An exposed β-strand edge flanked by helices poses a mixed chemical problem: its backbone needs hydrogen-bond partners, while the surrounding surface sets nonpolar side chains among charged and polar ones. A nanobody faced such a site on the protein-export protein SecB from Paramagnetospirillum magneticum. All structures and outcomes described here were computed, and none was measured.

Target sequence: MTDAQTPSEDLPQLQVNMQYIKDLSFEIPGAPHSFIEMQGKNPEIPIHVDVNVGNVGANAYEVVLHLKIEALLDGKALFILELAYAGVFTLNLPEEQIHPVLLIECPRLLFPFARNIVADMTRDGGLPPLLLQPLDFVELYRARAAEMNAQQGQA

Starting nanobody sequence: QVQLVETGGGLVQPGGSLRLSCTASGFSLYIYNMNWVRQAPGKGLEWLSRISALDNPTKYADSVKGRFTISRDNAKNTLYLQMNSLQPDDTAVYFCARDKLSLILSKGGFDSWGQGTQVTVSS

Here is the predicted structure of the unmutated complex.
Amino acid sequence: MTDAQTPSEDLPQLQVNMQYIKDLSFEIPGAPHSFIEMQGKNPEIPIHVDVNVGNVGANAYEVVLHLKIEALLDGKALFILELAYAGVFTLNLPEEQIHPVLLIECPRLLFPFARNIVADMTRDGGLPPLLLQPLDFVELYRARAAEMNAQQGQA
Amino acid sequence: QVQLVETGGGLVQPGGSLRLSCTASGFSLYIYNMNWVRQAPGKGLEWLSRISALDNPTKYADSVKGRFTISRDNAKNTLYLQMNSLQPDDTAVYFCARDKLSLILSKGGFDSWGQGTQVTVSS
């Protein structure tokens, strides 16, 4: 008899089955005039990140790294870039490790590819390539836990 | 395909007890925060309880604290709600609901629901 609930120690703990661009959009709403308006100026470039996870099979998960980048000059959007970069991962791990792997390690593995796509898209869009700094997914995960505890306080 | 199916509802007298079950398929129950929610006739949705993934503590709405107990059996992929000391205002359709799994928490984010089970408390 075997314990079907125990992960197999002979399988990799983490497999990357596939990676893909799930969605990508890029806009320069004020082109062509916005290129002139940008000359000699330093726009603010806030970056919003999230990670979403869905099941796609037994122990298989789609992890989607969402990036929204909005370059602002005087409160107006110079360009808007939205990327959903995804991977499908198979996990063979104890249950207590699944959340941190899905929300820290998987997006960390996806990030260099997303970073490259952002740089390429801004360059091809006639802008200086935007090179994102590394994201600290551990810190984001810790912030999630703190926010979740605060939201659950009323219950 | 993600599916949640509630069972165990029925007619019960005031002061009675019921145990609701929610069987999950297409995903592993233990990796999601799971919830019980109810809708009384003519009212909006009321959140009742959450059992969190991993070892985070369970939570209850004040209206059911001490009377209702949420639990799960990971081997059966089933969520439970033990309801004791039922009163007529507990009459509602009871749903189980799965939290969306995201790094940045979304407000009020359930991504899957069952079709519900009716609980009626009357003499």

Numbering is sequential along each chain and follows no antibody scheme. In the starting model, the binder's CDR3 loop lay along target strand residues D50 to V53, with CDR1 and CDR2 on neighbouring surfaces. Each step mutated the binder and was compared with the running best, initially the starting design.

Step 1, I104S/L105G, changed CDR3, where I104 had rested against target D50 and made a backbone hydrogen bond to it, and L105 had covered target R144, E147 and M148. Predicted affinity was lower. The variant had no reliable pose, so lost nonpolar contact and a looser loop were only plausible explanations.

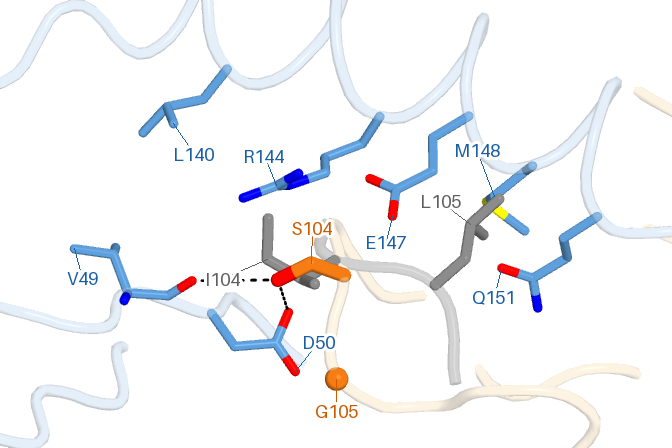
I104S/L105G near target D50, R144, E147 and M148, with old side chains in gray, new ones in orange and target residues in blue. These views use one predicted model apiece and draw its polar contacts as dashes; a bond that most other predictions lack is treated as absent in the text.

In step 2, I104S/L105S replaced the same side chains, beside target D50 and the R144 to M148 stretch, with serines. The modelled interaction got weaker, again without a trustworthy placement. Since this version introduced no glycine, glycine's flexibility was unlikely to be the whole explanation for step 1.

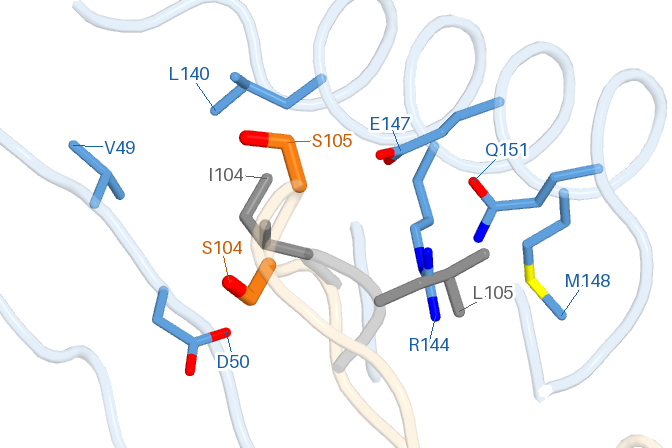
I104S/L105S beside target D50, R144, E147 and M148.

Step 3, S28A/L105S, kept binder I104. S28 in CDR1 had only grazed target N55, while L105 had lain over target R144, E147 and M148. The pair was expected to hurt, and its position was uncertain. Loss of binder L105 was the common thread so far, although it had never been tested alone.

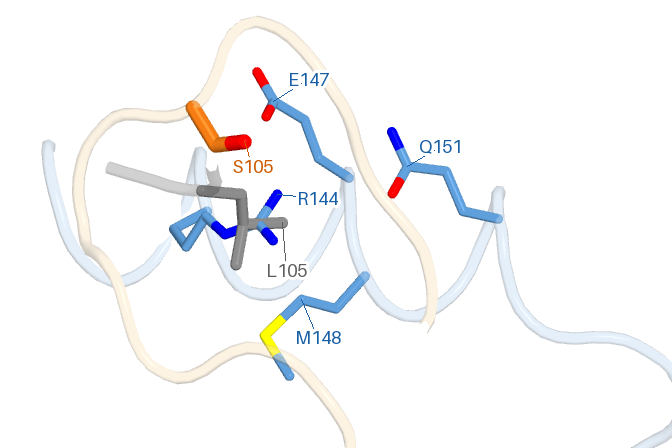
L105S facing target R144, E147, M148 and Q151.

Step 4 introduced Y30G/G109E. Binder Y30 had leaned on target E95 and I98, whereas G109 had no persistent partner on the target. The modelled interface improved, and this became the running best. G30 merely brushed target E95 and E109 made no lasting contact, but binder K100 now met target N52. Removing the ring may have let the loops settle differently, though the contacts did not clearly explain the gain or assign it to either mutation.

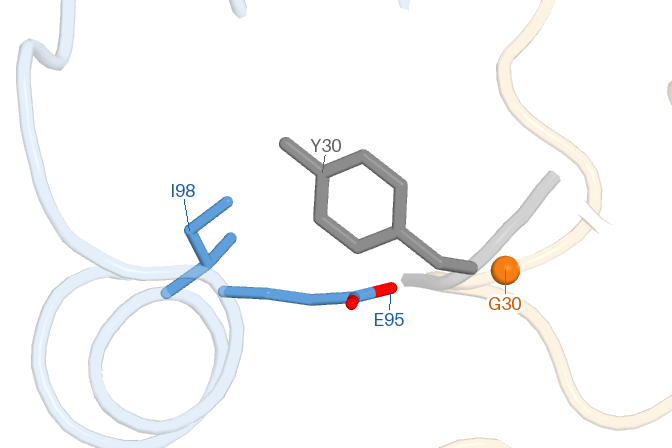
Y30G next to target E95 and I98.

Step 5 was L103Y/I104R. Binder L103 had nestled among target V51, L103, L140 and Y141, its backbone hydrogen-bonded to target D50 and V51; binder I104 had also engaged D50. Predicted affinity was far lower, and no dependable pose emerged. Tyrosine may have been too large or polar for that hydrophobic recess. Arginine might look like a natural partner for target D50, but any attraction was insufficient to rescue the pair.

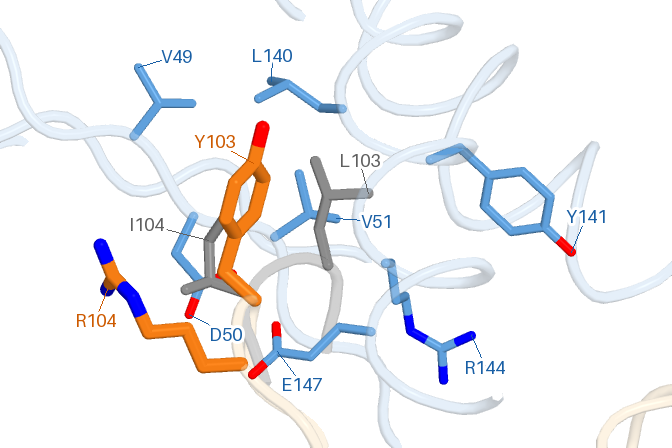
L103Y/I104R laid onto the earlier design's pose, among target D50, V51, L140 and Y141.

With Y32T/L54W, step 6 altered CDR1 and CDR2. Y32 had both touched and hydrogen-bonded to target N55, and L54 had sat against target H99. The modelled interface deteriorated sharply, leaving the new contacts unresolved. Threonine was probably too short to replace the tyrosine, and tryptophan may have crowded the helix.

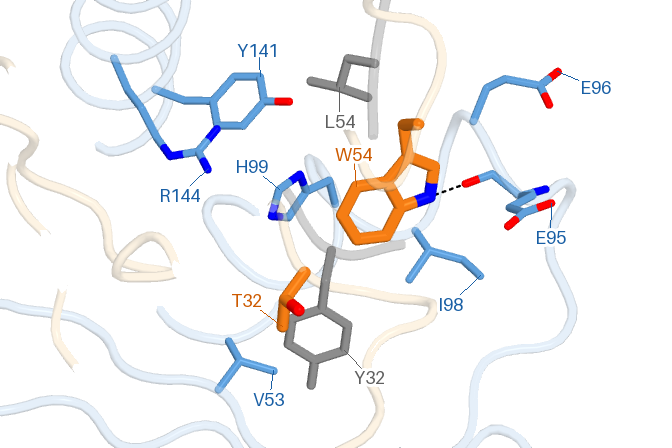
Y32T/L54W with target V53, E95, E96, I98 and H99.

Step 7 changed only the tyrosine that bonded to target N55, through Y32L. This was predicted to weaken binding greatly. No convincing pose was available, but the single mutation showed that binder Y32 mattered in its own right. Leucine and threonine both lack its ring and far-reaching hydroxyl, a likely shared cause for steps 6 and 7.

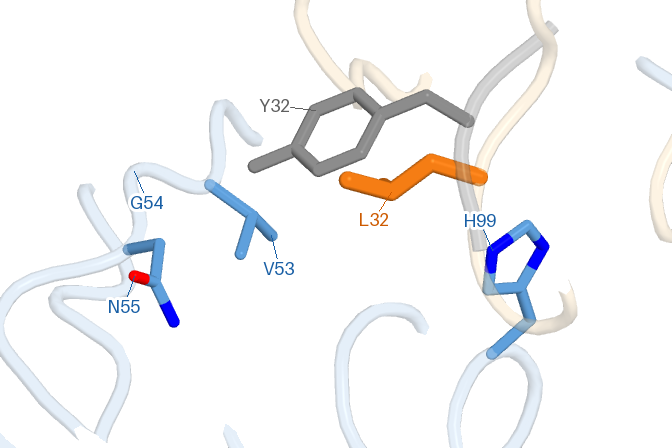
Y32L near target V53, G54, N55 and H99.

In step 8 came N56A/L105W. Binder N56 had touched target M148, and L105 had spanned target R144, E147 and M148. The modelled interaction got stronger, and both mutations were carried forward. A56 still touched target M148, while W105 lay along target E147, M148 and Q151; binder K100 lost its packing against target N52. The broad indole plausibly suited the methionine and the aliphatic stems of its polar neighbours, though N56A could have contributed.

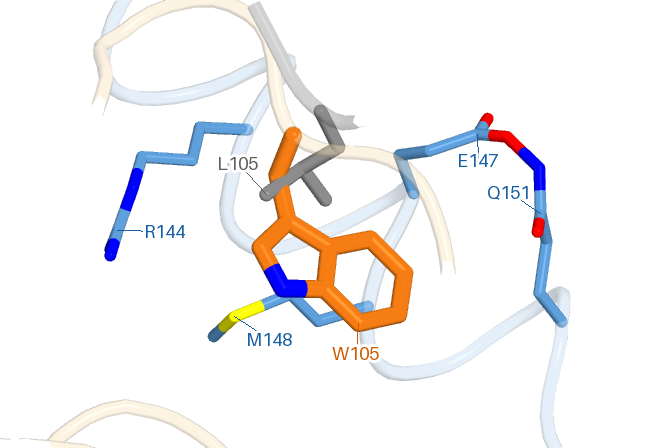
L105W alongside target R144, E147, M148 and Q151.

Step 9 tried N33W/S102Y. Binder N33 had made only glancing contact with target R144 and M148, while S102 had rested on target N52 and hydrogen-bonded through its backbone to target R144. These mutations were expected to hurt badly. The binder could not be placed with confidence, perhaps because bulky rings left too little room for CDR3 to align with the strand.

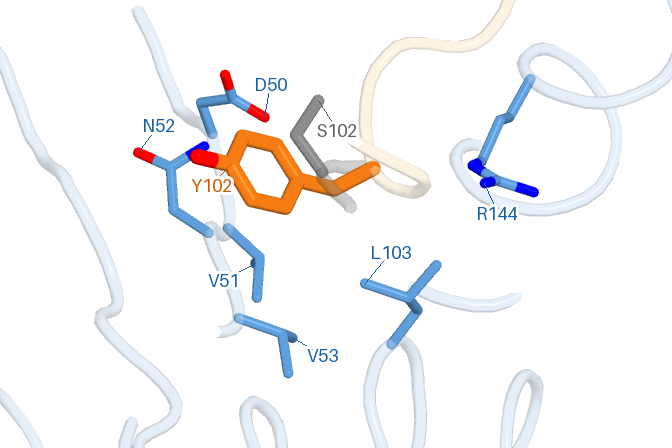
S102Y laid onto the earlier design's pose, near target D50, V51, N52 and R144.

Step 10 made I31T/R50Q. Binder I31 had contacted target Y61, E95 and I98, with a backbone hydrogen bond to target H99, and R50 had bonded to the backbone of target M148. Predicted affinity fell. T31 retained only target E95, and Q50 had no stable contact. Binder Y32 and L101 gained target H99 and L103, respectively, while binder L54 and A56 lost target H99 and M148. Less hydrophobic surface at position 31, shorter reach at position 50, or both may have shifted the nanobody.

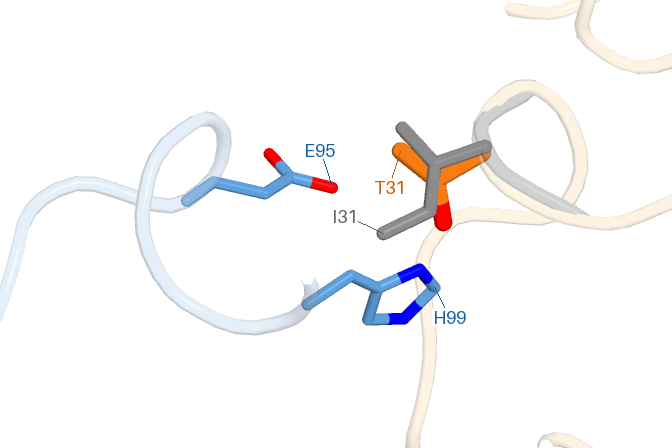
I31T near target E95 and H99, with the old binder laid onto the new pose.

L29I/W105G followed in step 11. Binder L29 had no regular contact with the target, whereas W105 had covered target E147, M148 and Q151. The modelled interaction became much weaker, with no settled pose. Stripping away the indole was the more obvious suspect, but a β-branched residue at position 29 might also have disturbed CDR1.

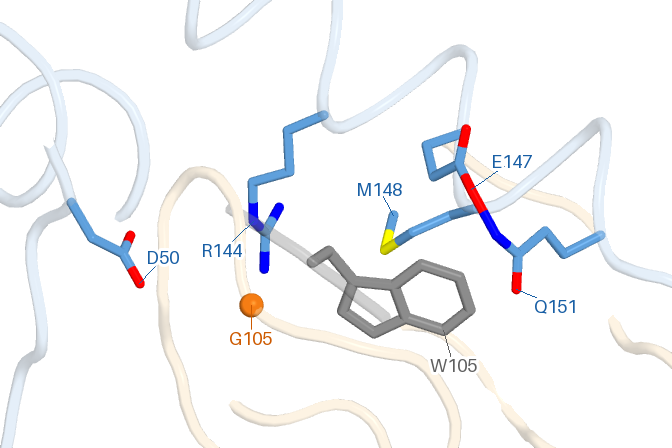
W105G laid onto the earlier design's pose, facing target R144, E147, M148 and Q151.

Step 12, W105S, changed only the residue lying over target E147, M148 and Q151. It was predicted to weaken binding. S105 made no sustained contact, and binder A56 also parted from target M148. This isolated a contribution from the tryptophan and supported the inference that this helix face favored a large nonpolar partner.

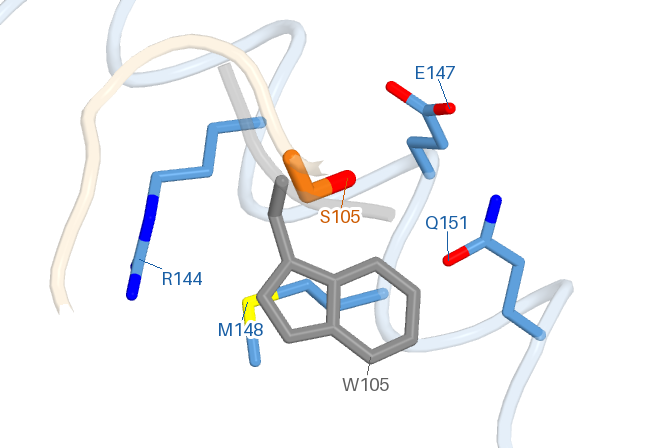
W105S opposite target R144, E147, M148 and Q151.

Step 13 combined S52L/K107P. Binder S52 had lacked a consistent target contact, and K107 had just skimmed target Q151 and Q152. Predicted affinity was higher, giving a new running best. L52 now pressed against target M148 and Q152, while P107 only grazed Q151. Binder R50 gained a hydrogen bond to target Q152, and binder V2 and L54 met target N55 and E95, respectively, although binder A56 left M148. Leucine probably filled unused space, and proline may have stiffened CDR3, but their effects were not separated.

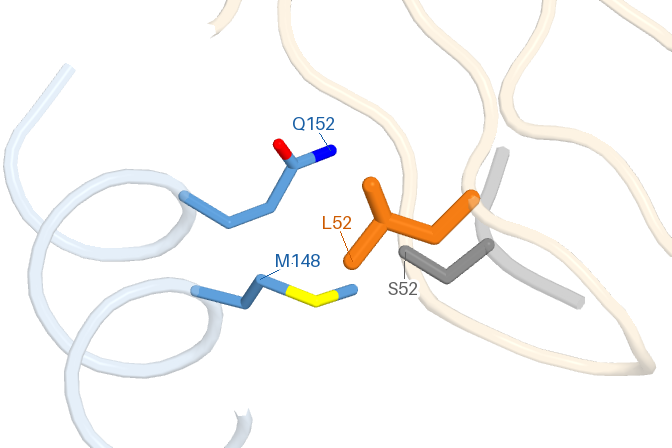
S52L beside target M148 and Q152.

Step 14 applied L52P/L101E. Binder L52 had contacted target M148 and Q152; L101 had paired backbone to backbone with target V53 and lain against V53 and H99. The modelled interface deteriorated severely, and no credible arrangement was found. Burying a carboxylate beside valine would be costly, while proline could have distorted CDR2 and given up the leucine's contacts.

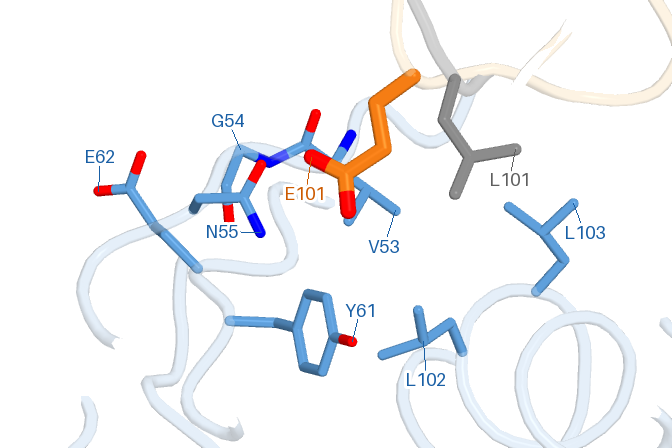
L101E laid onto the earlier design's pose, among target V53, Y61, L102 and L103.

In step 15, D99E lengthened an acidic CDR3 residue that had made no steady contact with the target. The mutation was expected to help and joined the running best. E99 found no lasting target partner either, so the contacts did not explain the result; an effect on loop shape was one possibility.

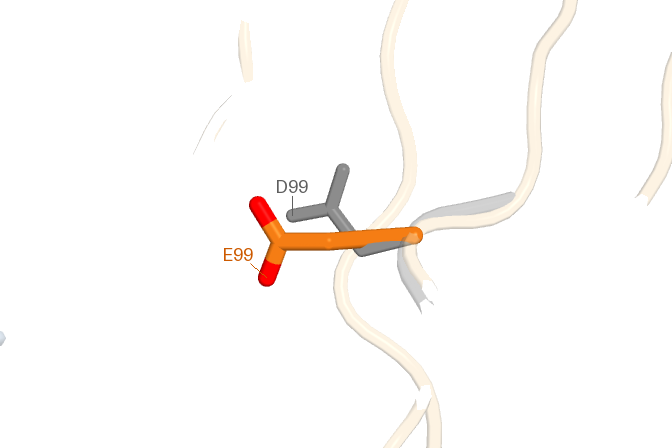
D99E in the binder, with no target residue close enough to be drawn.

Step 16 tested K100S/W105L. Binder K100 had by then only brushed target N52, and W105 still lay on target E147, M148 and Q151. Predicted affinity was much lower, and the pose was too uncertain to read. Leucine had occupied position 105 in earlier, well-defined complexes, so its smaller surface may not have been the whole cause; losing the lysine could also have mattered.

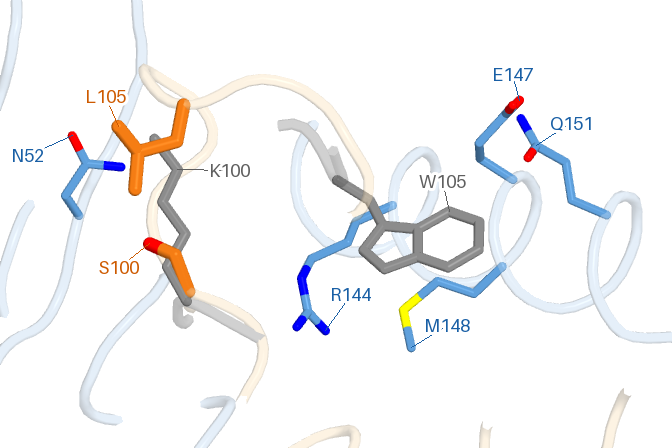
K100S/W105L with target N52, E147, M148 and Q151.

Step 17 brought A53Y/R98T. Binder A53 had scarcely reached target H99, and R98 had hydrogen-bonded to target N55. Predicted affinity was essentially unchanged, and the running best stood. Y53 lay against target E95, E96 and H99 and hydrogen-bonded to their backbone, and binder N74 gained a bond to target E95, but T98 no longer reached N55. Gains in one place may have offset the loss in another.

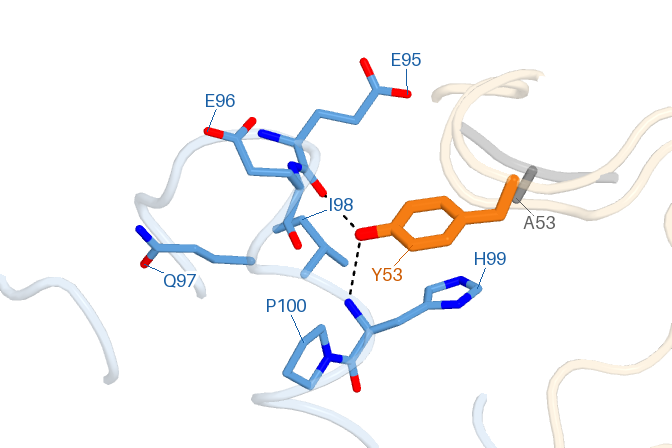
A53Y near target E95, E96 and H99.

The best design overall was the one from step 15, carrying Y30G/S52L/N56A/D99E/L105W/K107P/G109E. Its predicted affinity was far higher than that of the start, and its interface was modelled with confidence.

Final sequence: QVQLVETGGGLVQPGGSLRLSCTASGFSLGIYNMNWVRQAPGKGLEWLSRILALDAPTKYADSVKGRFTISRDNAKNTLYLQMNSLQPDDTAVYFCAREKLSLIWSPGEFDSWGQGTQVTVSS

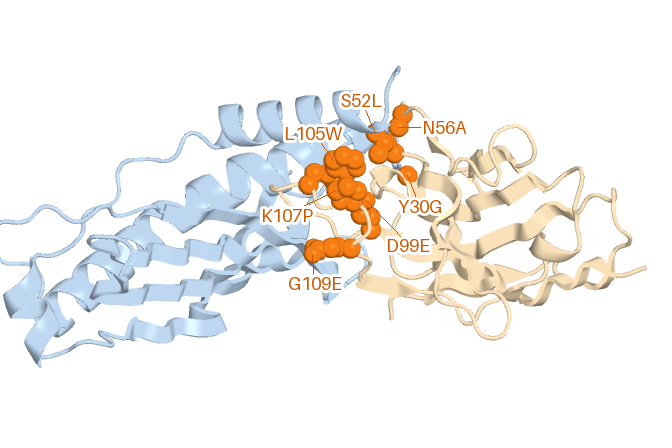
The whole final complex, with the target in pale blue, the binder in pale orange and side chains that differ from the start as orange spheres.

Taken together, the predictions favored a binder whose CDR3 backbone paired with the target strand from D50 to V53, with leucines at binder positions 101 and 103 facing the adjoining nonpolar surface. On the helix bearing target M148, they favored tryptophan at binder position 105 and, with less direct evidence, leucine at 52. In CDR1 they favored a tyrosine at 32 that could hydrogen-bond to target N55, and probably a hydrophobic residue at 31 against target Y61 and I98. Binder R50 and R98 supplied further hydrogen bonds, and glutamate was preferred to aspartate at binder position 99.

The clearest things to avoid were shrinking binder W105 to a small residue and exchanging Y32 for an aliphatic one. Paired mutations also cautioned, less specifically, against charge at binder positions 101 and 104, large rings at 33, 54, 102 and 103, proline at 52, and serine at 100 or 104.